User: I'm looking at a patch on ATP synthase subunit delta from Lentisphaera, possibly one domain of it: a helix lined with acidic and greasy side chains, flanked by another helix, strands and a loop. The binder is a nanobody. Here are the starting sequences.
Target: MLTSKAAKRYAKAFFSLAQDKGKLDEVRADFNALAELAAQSEELTTFLSSPLVAQDKRLELLKSLFEGKIGATAMSFVTFLNQKDRTPVLAEVCEYFEVFCNEAANVQLVTITSAQELSETQVKAIEVKLEAKLNKTIKASTELDASLLGGFKIAIGDQVIDHSITAQLNSLKQSIVNA
Starting binder: QVQLQESGGGLVQAGGSLRLSCAASGGTSSLRALAWFRQAPGKAREFAAGIRRSDGSTDYEDSVKGRFTISRDNAKNTMYLQMNSLKPEDTAVYYCAASVGVLLGAEYWSGFKTYWGKGTQVTVSS

Predicted starting complex, target first:
């Protein structure tokens, strides 16, 4: 996708600029908030993508929504995307920015799905074992799926570690998931 | 609680077609990207196809491009995978996945919270 390649390039440039200015954490927080708002509002997403809204009118609304609520650096990035008529990819840019931040911090996000709610101690034990195996900082989120017969599943990127009876023969992955 | 349920798997002859469905329920408003992954016997689970809910943009793994078509119906919270010209190497458990992020590339799915279905078996006989 030509648009997706452009979004990644904008995000990389914004990441580099924010890093050079010592503003990574500030922009990261602002971009996460923008991505979350876009996720919750189909109206905003439709507006950002509409060819019927003039660039200057679109900027007026963006300023009304965000100026004074996000930092000046993040606002300048949004303004730049508007100037280039790239507001349709704003959420993609924000999410690529988060990915680049995680890569720089050596963080791996995982999702743990279990039949019953895991305690904080159980989640931490899984995180510690995964950190040792992957040589990365692990941030886990949890969810329930009562239809699991037993054990749990761990999603890591495009891979899933399945701690079911059929997966028990994967001895290394069993030692990771039995935390 | 987001829950994903696959259906439509089965046994089919090489050259045949199947259509998989994935129904999403429970808190689905946060879901922005949907995908099918597959896991052949003895192999790691691999990305096959993804679609963005908002604009219908798609991404495909090279081995299925041109043969598989992913689509979605946002009103029904359902995703589909039309699989044509099936080959024995397409034999796998196919998993529905949903992400709170909008990025479609397989390498970015670990960067965001992801939900998984239980899988449906597809077997392609020669």
């Amino acid at each position: 996708m030509l648009t997706s390649k452009a979004a990644k390039r904008y995000a990389k440039a914004f990441f580099s600029l924010a890093q050079d200015k010592g503003k990574l954490d500030e922009v990261r927080a602002d971009f996460n908030a923008l991505a979350e708002l876009a996720a919750q509002s189909e109206e905003l997403t439709t507006f950002l993508s509409s060819p019927l809204v003039a660039q200057d009118k679109r900027l007026e609304l963006l300023k009304s929504l965000f100026e004074g609520k996000i930092g000046a650096t993040a606002m300048s990035f949004v303004t730049f995307l508007n100037q280039k008529d790239r507001t349709p990819v704003l959420a993609e840019v924000c999410e690529y920015f988060e990915v680049f931040c995680n890569e720089a911090a050596n963080v791996q996000l995982v999702t743990i799905t279990s039949a019953q709610e895991l305690s904080e101690t159980q989640v931490k034990a899984i995180e510690v074992k995964l950190e040792a195996k992957l040589n990365k900082t692990i941030k886990a989120s949890t969810e329930l799926d009562a239809s699991l017969l037993g054990g749990f599943k761990i999603a890591i990127g495009d891979q899933v570690i399945d701690h079911s009876i059929t997966a028990q023969l994967n001895s290394l992955k069993q030692s990771i998931v039995n935390a | 609680q987001v829950q994903l349920q696959e259906s439509g798997g089965g046994l089919v002859q090489a050259g045949g077609s199947l259509r998989l469905s994935c129904a999403a329920s429970g808190g689905t408003s946060s879901l922005r990207a949907l995908a099918w992954f597959r896991q052949a016997p003895g192999k790691a689970r691999e990305f096959a196809a993804g679609i963005r809910r908002s604009d219908g943009s798609t991404d495909y793994e090279d081995s299925v491009k041109g043969r598989f078509t992913i689509s979605r119906d946002n009103a029904k919270n359902t995703m589909y995978l039309q699989m044509n010209s099936l080959k024995p190497e397409d034999t796998a458990v196919y998993y529905c996945a949903a992400s709170v992020g909008v990025l479609l590339g397989a390498e970015y799915w670990s960067g965001f919270k992801t939900y998984w279905g239980k899988g449906t078996q597809v077997t392609v006989s020669s």
What does the surface offer?

Model: The target's central helix shows Glu92, Glu95, Glu98 and Glu103 among Ala91, Tyr96, Val99 and Phe100. Lys8 adds a positive charge nearby, Glu143 sits on a strand, and Gly157 and Asp158 lie in a loop. Every structure and every binding effect discussed here is computed; none is measured. Residues are counted straight along each chain, not in an antibody numbering scheme.

User: Take S30R+G111E, with Ser30 in the binder's CDR1 and Gly111 in its CDR3. What changes?

Model: The starting design has no reliably modelled placement, so neither old residue has contacts to report. The candidate is strongly favored by the calculation and becomes the baseline. The binder's Glu111 now packs against the target's Val99 and hydrogen-bonds to Asn102, while Arg30 finds no steady partner. Glu111's polar contact may help, but the two edits aren't separated.

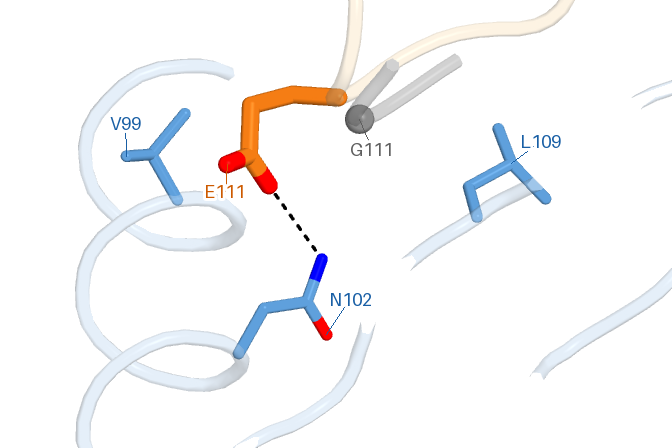
G111E up close, with any old side chain in gray, the new one in orange and the target's Val99, Asn102 and Leu109 in blue. Throughout, dashed lines are the polar contacts of just the one model drawn; some don't hold up in repeat predictions, and the text doesn't count them.

User: What about V102L, also in CDR3?

Model: In the baseline, the binder's Val102 packs on the target's Ala91, Glu92 and Glu95, and its backbone hydrogen-bonds to Glu95. The candidate ranks better, so Leu102 is carried forward. The contacts are the same as before and don't explain the gain by themselves. Leucine's slightly larger greasy side chain may simply cover a little more surface.

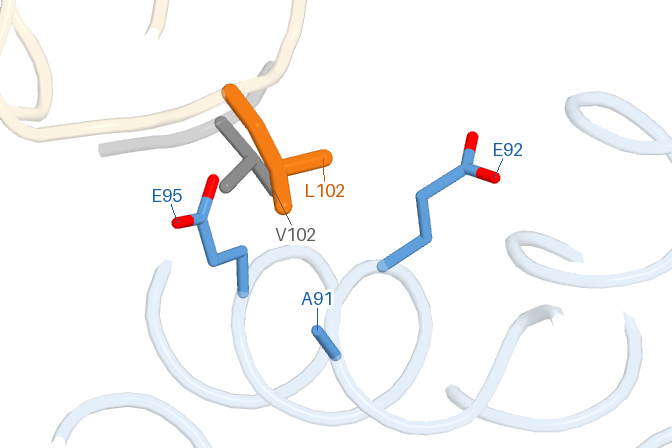
V102L beside the target's Ala91, Glu92 and Glu95.

User: And S110T, near the far end of CDR3?

Model: The binder's Ser110 makes a backbone hydrogen bond to the target's Gln108. With threonine there, the candidate is inferior by the score, and the baseline stays. Thr110 packs on Gly157 instead, and the bond to Gln108 is gone. One inference is that the new packing doesn't repay the lost polar contact.

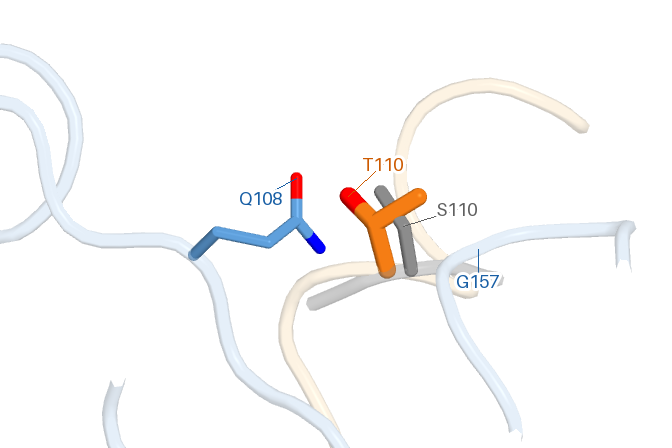
S110T, drawn with the target's Gln108 and Gly157.

User: Suppose two neighbors change together, L102N+L103Y.

Model: Both leucines lie on the target's central helix. Leu102 packs on Ala91, Glu92 and Glu95, Leu103 on Glu92, Glu95 and Tyr96, and each has a backbone hydrogen bond to Glu95. The candidate ranks far worse and is dropped. The model no longer settles on a dependable placement, so there are no new contacts to read. Asparagine gives up leucine's greasy surface, which may matter, but the pair can't be split.

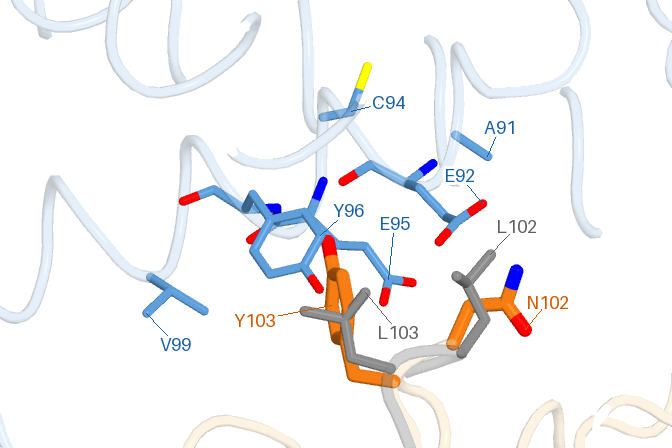
L102N and L103Y laid onto the earlier design's pose, near the target's Ala91, Glu92, Cys94, Glu95, Tyr96 and Val99.

User: How does G101H fare, one step earlier in the loop?

Model: Gly101 only grazes the target's Glu95. The edit is heavily disfavored by the calculation, and the baseline is unchanged. No trustworthy pose remains. Glycine has no side chain, so a likely reason is that histidine's bulk doesn't fit where the loop runs close to the helix.

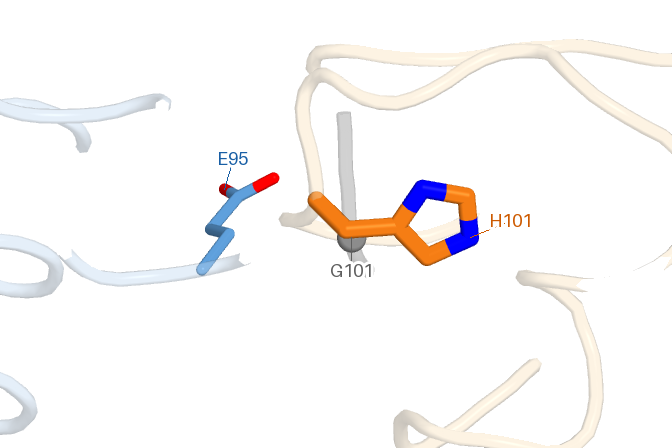
G101H next to the target's Glu95.

User: Then G101D+S110H, which touches both ends of the loop?

Model: Before the change, Gly101 lightly brushes the target's Glu95, and Ser110's backbone is hydrogen-bonded to Gln108. The candidate is much inferior by the score, so neither edit is kept. Its placement can't be trusted, which leaves the contacts unknown. Asp101 would bring a negative charge toward Glu95, a plausible penalty, though His110 could be equally to blame.

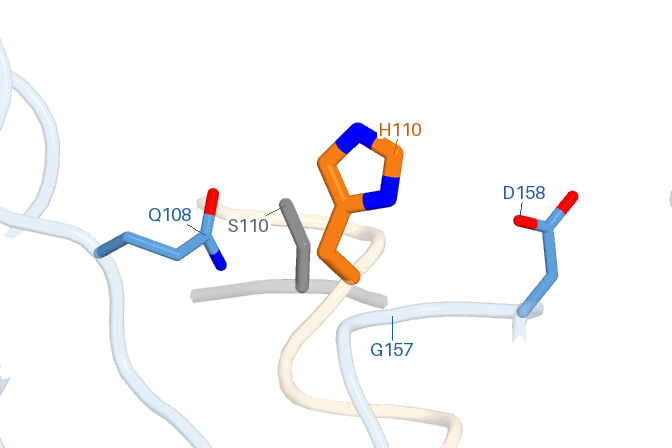
S110H laid onto the earlier design's pose, with the target's Gln108, Gly157 and Asp158.

User: F112R puts a positive charge near all those glutamates. Does that suit them?

Model: The binder's Phe112 packs on the target's Glu95 and Val99. Replacing it ranks far worse, and the baseline keeps phenylalanine. The modelled interface loses its definition, so no salt bridge can be claimed for Arg112. Probably the aromatic surface against Val99 matters more here than an added charge.

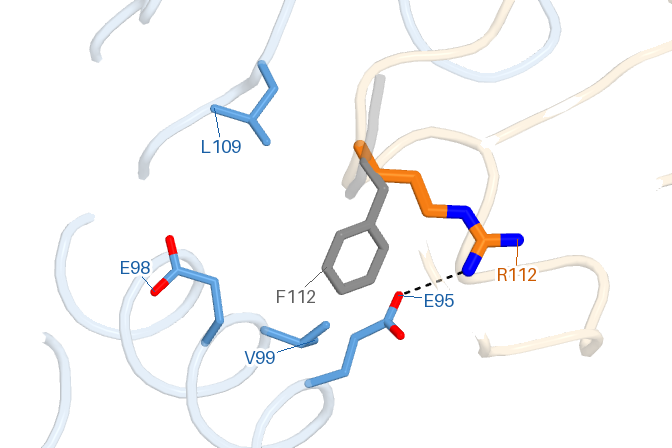
F112R among the target's Glu95, Glu98, Val99 and Leu109.

User: Back to position 102, with an acid this time: L102D.

Model: Leu102 still packs on the target's Ala91, Glu92 and Glu95, with its backbone bonded to Glu95. The calculation strongly disfavors aspartate there, and leucine stays in the baseline. The pose is lost. The inference is direct: a negative charge sits badly beside two glutamates, and the greasy contact goes too.

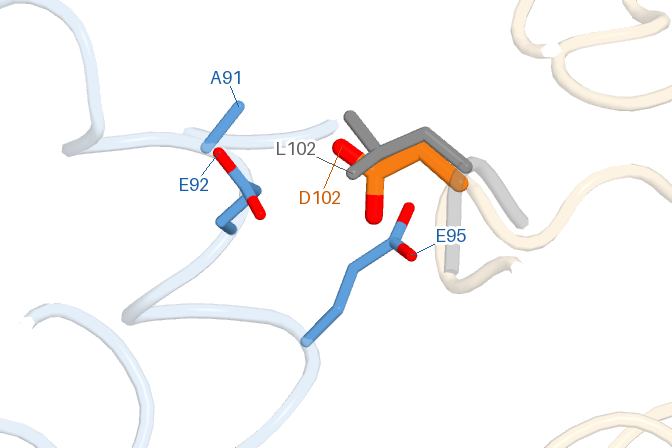
L102D laid onto the earlier design's pose, facing the target's Ala91, Glu92 and Glu95.

User: What if the same leucine becomes proline while position 30 reverts, as R30S+L102P?

Model: In the current baseline, the binder's Arg30 does reach a partner, a salt bridge with the target's Glu36. Leu102 has its packing on Ala91, Glu92 and Glu95 and its backbone bond to Glu95. The candidate ranks far worse and isn't adopted. No reliable arrangement survives. Serine can't replace arginine's charge, and rigid proline may upset the loop, but the shares of blame are unknown.

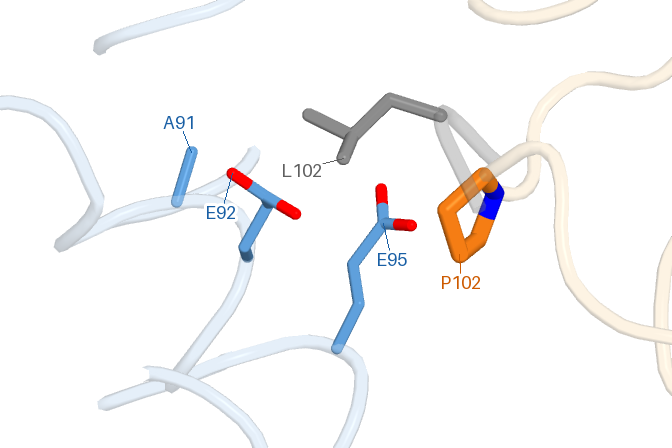
L102P laid onto the earlier design's pose, with the target's Ala91, Glu92 and Glu95.

User: Consider G101S+L102V, a small polar residue beside a slightly trimmed greasy one.

Model: Gly101 has just a marginal contact with the target's Glu95, while Leu102 holds its usual packing and backbone bond. The candidate is inferior by the score, though not drastically, and the baseline stands. Ser101 gains a hydrogen bond to Glu95, Val102 keeps all of leucine's contacts, and Phe112 adds packing on Glu98. Elsewhere, Arg30 loses its salt bridge with Glu36, Leu103 its backbone bond to Glu95, and Tyr115 its hydrogen bond to Glu143. Those losses may outweigh the gains.

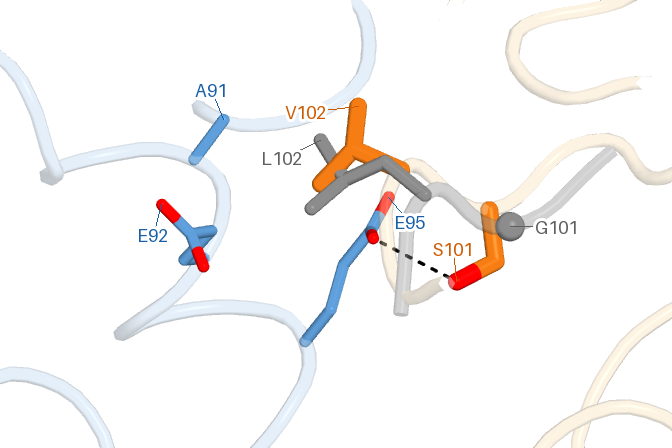
G101S and L102V beside the target's Ala91, Glu92 and Glu95.

User: And E111K+F112V?

Model: Glu111 packs on the target's Val99 and hydrogen-bonds to Asn102, and Phe112 packs on Glu95 and Val99. The calculation comes down heavily against the candidate: it is strongly disfavored, and both old residues remain. The model offers no dependable pose. Valine is smaller than phenylalanine and not aromatic, which may weaken the packing, but the charge swap at 111 could also be responsible.

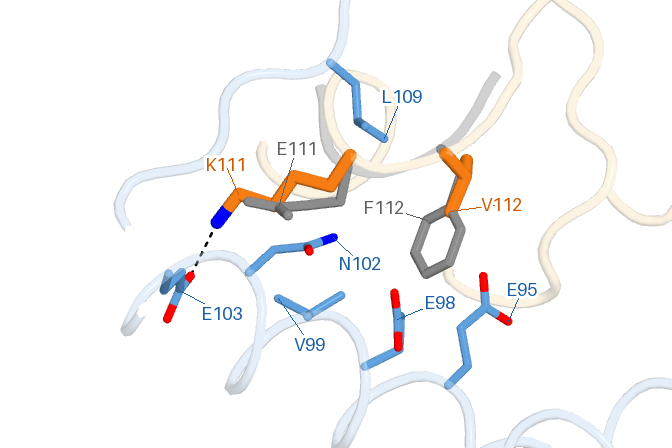
E111K and F112V with the target's Glu95, Glu98, Val99, Asn102, Glu103 and Leu109.

User: Does L102A+Y115F keep enough of the contact?

Model: Leu102 covers the target's Ala91, Glu92 and Glu95 and has its backbone bond to Glu95. Tyr115, late in CDR3, packs on Glu143 and hydrogen-bonds to it. The candidate ranks far worse, so the baseline holds. Again the placement becomes unreliable. Alanine offers less greasy surface and phenylalanine lacks tyrosine's hydroxyl; either loss could contribute.

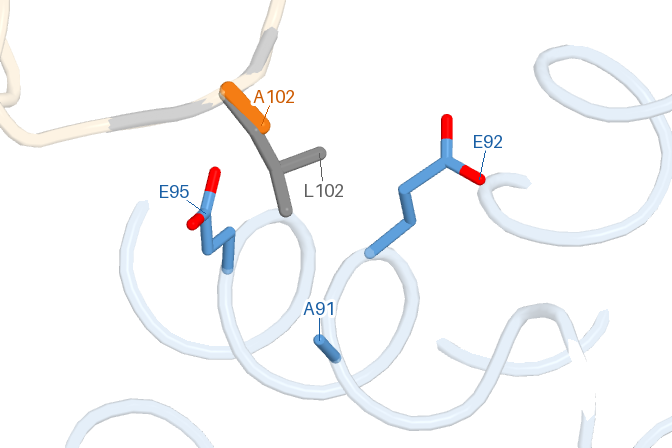
L102A close to the target's Ala91, Glu92 and Glu95.

User: Now G105D+E111G, which adds one acid in CDR3 and removes another.

Model: Gly105 has no steady contact, whereas Glu111 packs on the target's Val99 and hydrogen-bonds to Asn102. The candidate is far superior by the score and becomes the baseline. Asp105 forms a salt bridge with the target's Lys8 and both packs on and hydrogen-bonds to Tyr96. The binder's Glu107 also pairs with Lys8, though it sits near the like-charged Glu103. Tyr108 trades its hydrogen bond to Lys8 for packing on it. Gly111 merely skims Val99 and Leu109, and the Arg30–Glu36 and Leu103–Glu95 bonds are lost. Opposite charges at Asp105 and Lys8 are a likely source of the gain, but the edits come together.

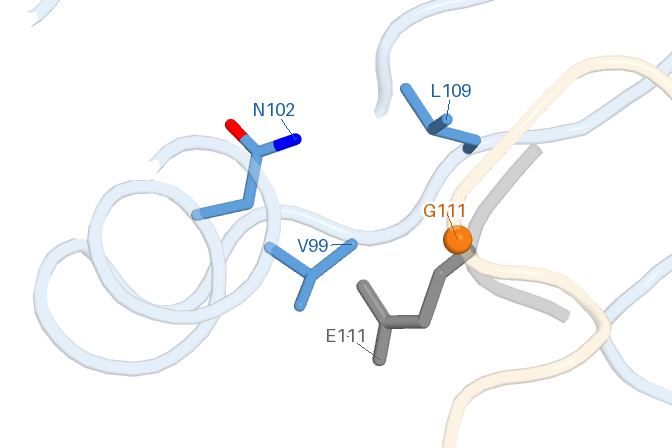
E111G near the target's Val99, Asn102 and Leu109.

User: How about R32K+W109F, one edit in CDR1 and one in CDR3?

Model: Arg32 forms a salt bridge with the target's Glu95, and Trp109 has only a glancing contact with Asp158. The candidate ranks better, so both edits enter the baseline. Lys32 keeps the salt bridge, as its matching positive charge would allow. Phe109 has no steady contact, yet neighboring Ser110 gains a hydrogen bond to Asp158. That bond may help, but neither edit can be credited alone.

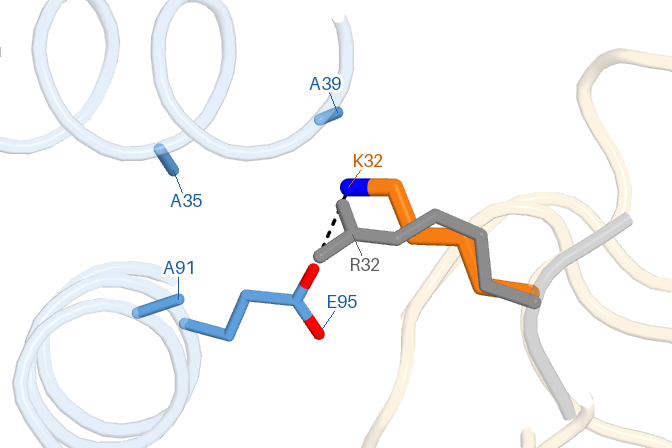
R32K with the target's Ala35, Ala39, Ala91 and Glu95.

User: And L102F+S110N, a larger greasy residue plus a larger polar one?

Model: Leu102 has its familiar contacts with Ala91, Glu92 and Glu95. Ser110 packs on the target's Gly157 and hydrogen-bonds to Asp158. The candidate is disfavored by the calculation, and the baseline is retained. Phe102 and Asn110 reproduce the old contacts, Arg45 gains packing on Asp158, and Arg52 loses packing on Glu92. That loss may count, but the contacts don't clearly explain the drop.

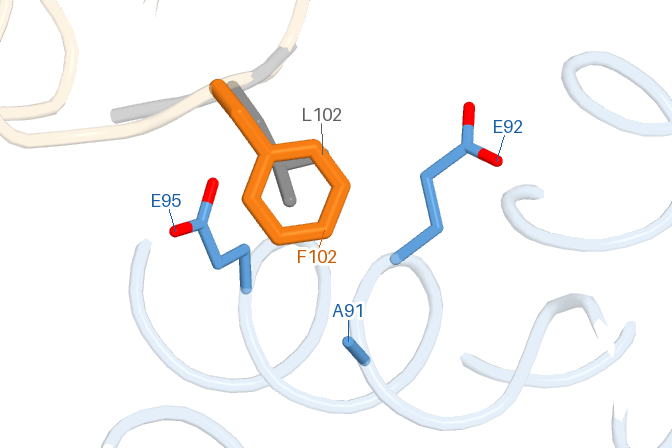
L102F against the target's Ala91, Glu92 and Glu95.

User: Which design stands best overall, and what does this target want from a binder?

Model: The best is the baseline set by R32K+W109F. Relative to the start it carries S30R, R32K, V102L, G105D and W109F, with Gly111 restored, and it ranks far better than the start.
Final binder: QVQLQESGGGLVQAGGSLRLSCAASGGTSRLKALAWFRQAPGKAREFAAGIRRSDGSTDYEDSVKGRFTISRDNAKNTMYLQMNSLKPEDTAVYYCAASVGLLLDAEYFSGFKTYWGKGTQVTVSS

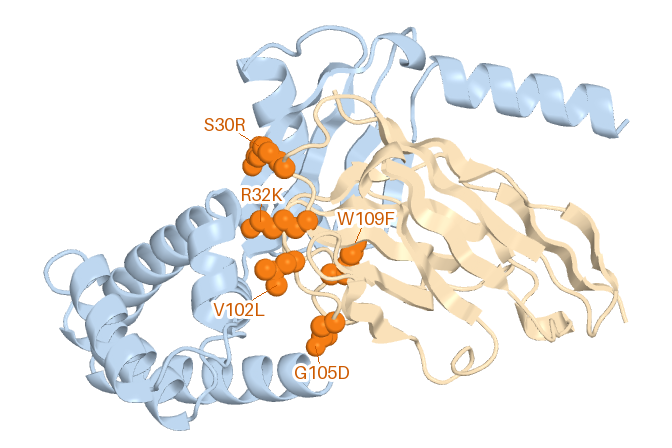
The whole final complex, with the target in pale blue, the binder in pale orange and the side chains that differ from the start as orange spheres.

The predictions favor a greasy side chain at binder position 102, on the target's Ala91, Glu92 and Glu95. Leucine outranks valine when changed alone, and aspartate alone fails badly. Asparagine, proline, alanine and phenylalanine also rank lower, but only alongside other edits. Leu103 extends this greasy contact to Tyr96.

Position 101 seems to want to stay small, since histidine alone is strongly disfavored. Position 112 favors phenylalanine against Glu95, Glu98 and Val99; arginine alone fails there, despite the acidic surroundings.

Charge is favored where it meets its opposite: Lys32 with Glu95, Arg52 with Glu92, Lys113 with Glu143, and Asp105 with Lys8. Of these, 52 and 113 are untested, and the others changed only in pairs. Tyr108 and Tyr115 add packing and hydrogen bonds, at Glu103 and Glu143 respectively. Serine is the favored choice at 110, where threonine alone ranks worse. Position 111 is less clear, as both glutamate and glycine appear in favored candidates.

What the predictions advise against is an acid facing the glutamates, bulk at 101, and giving up the greasy or aromatic cover at 102 and 112 for polarity or charge.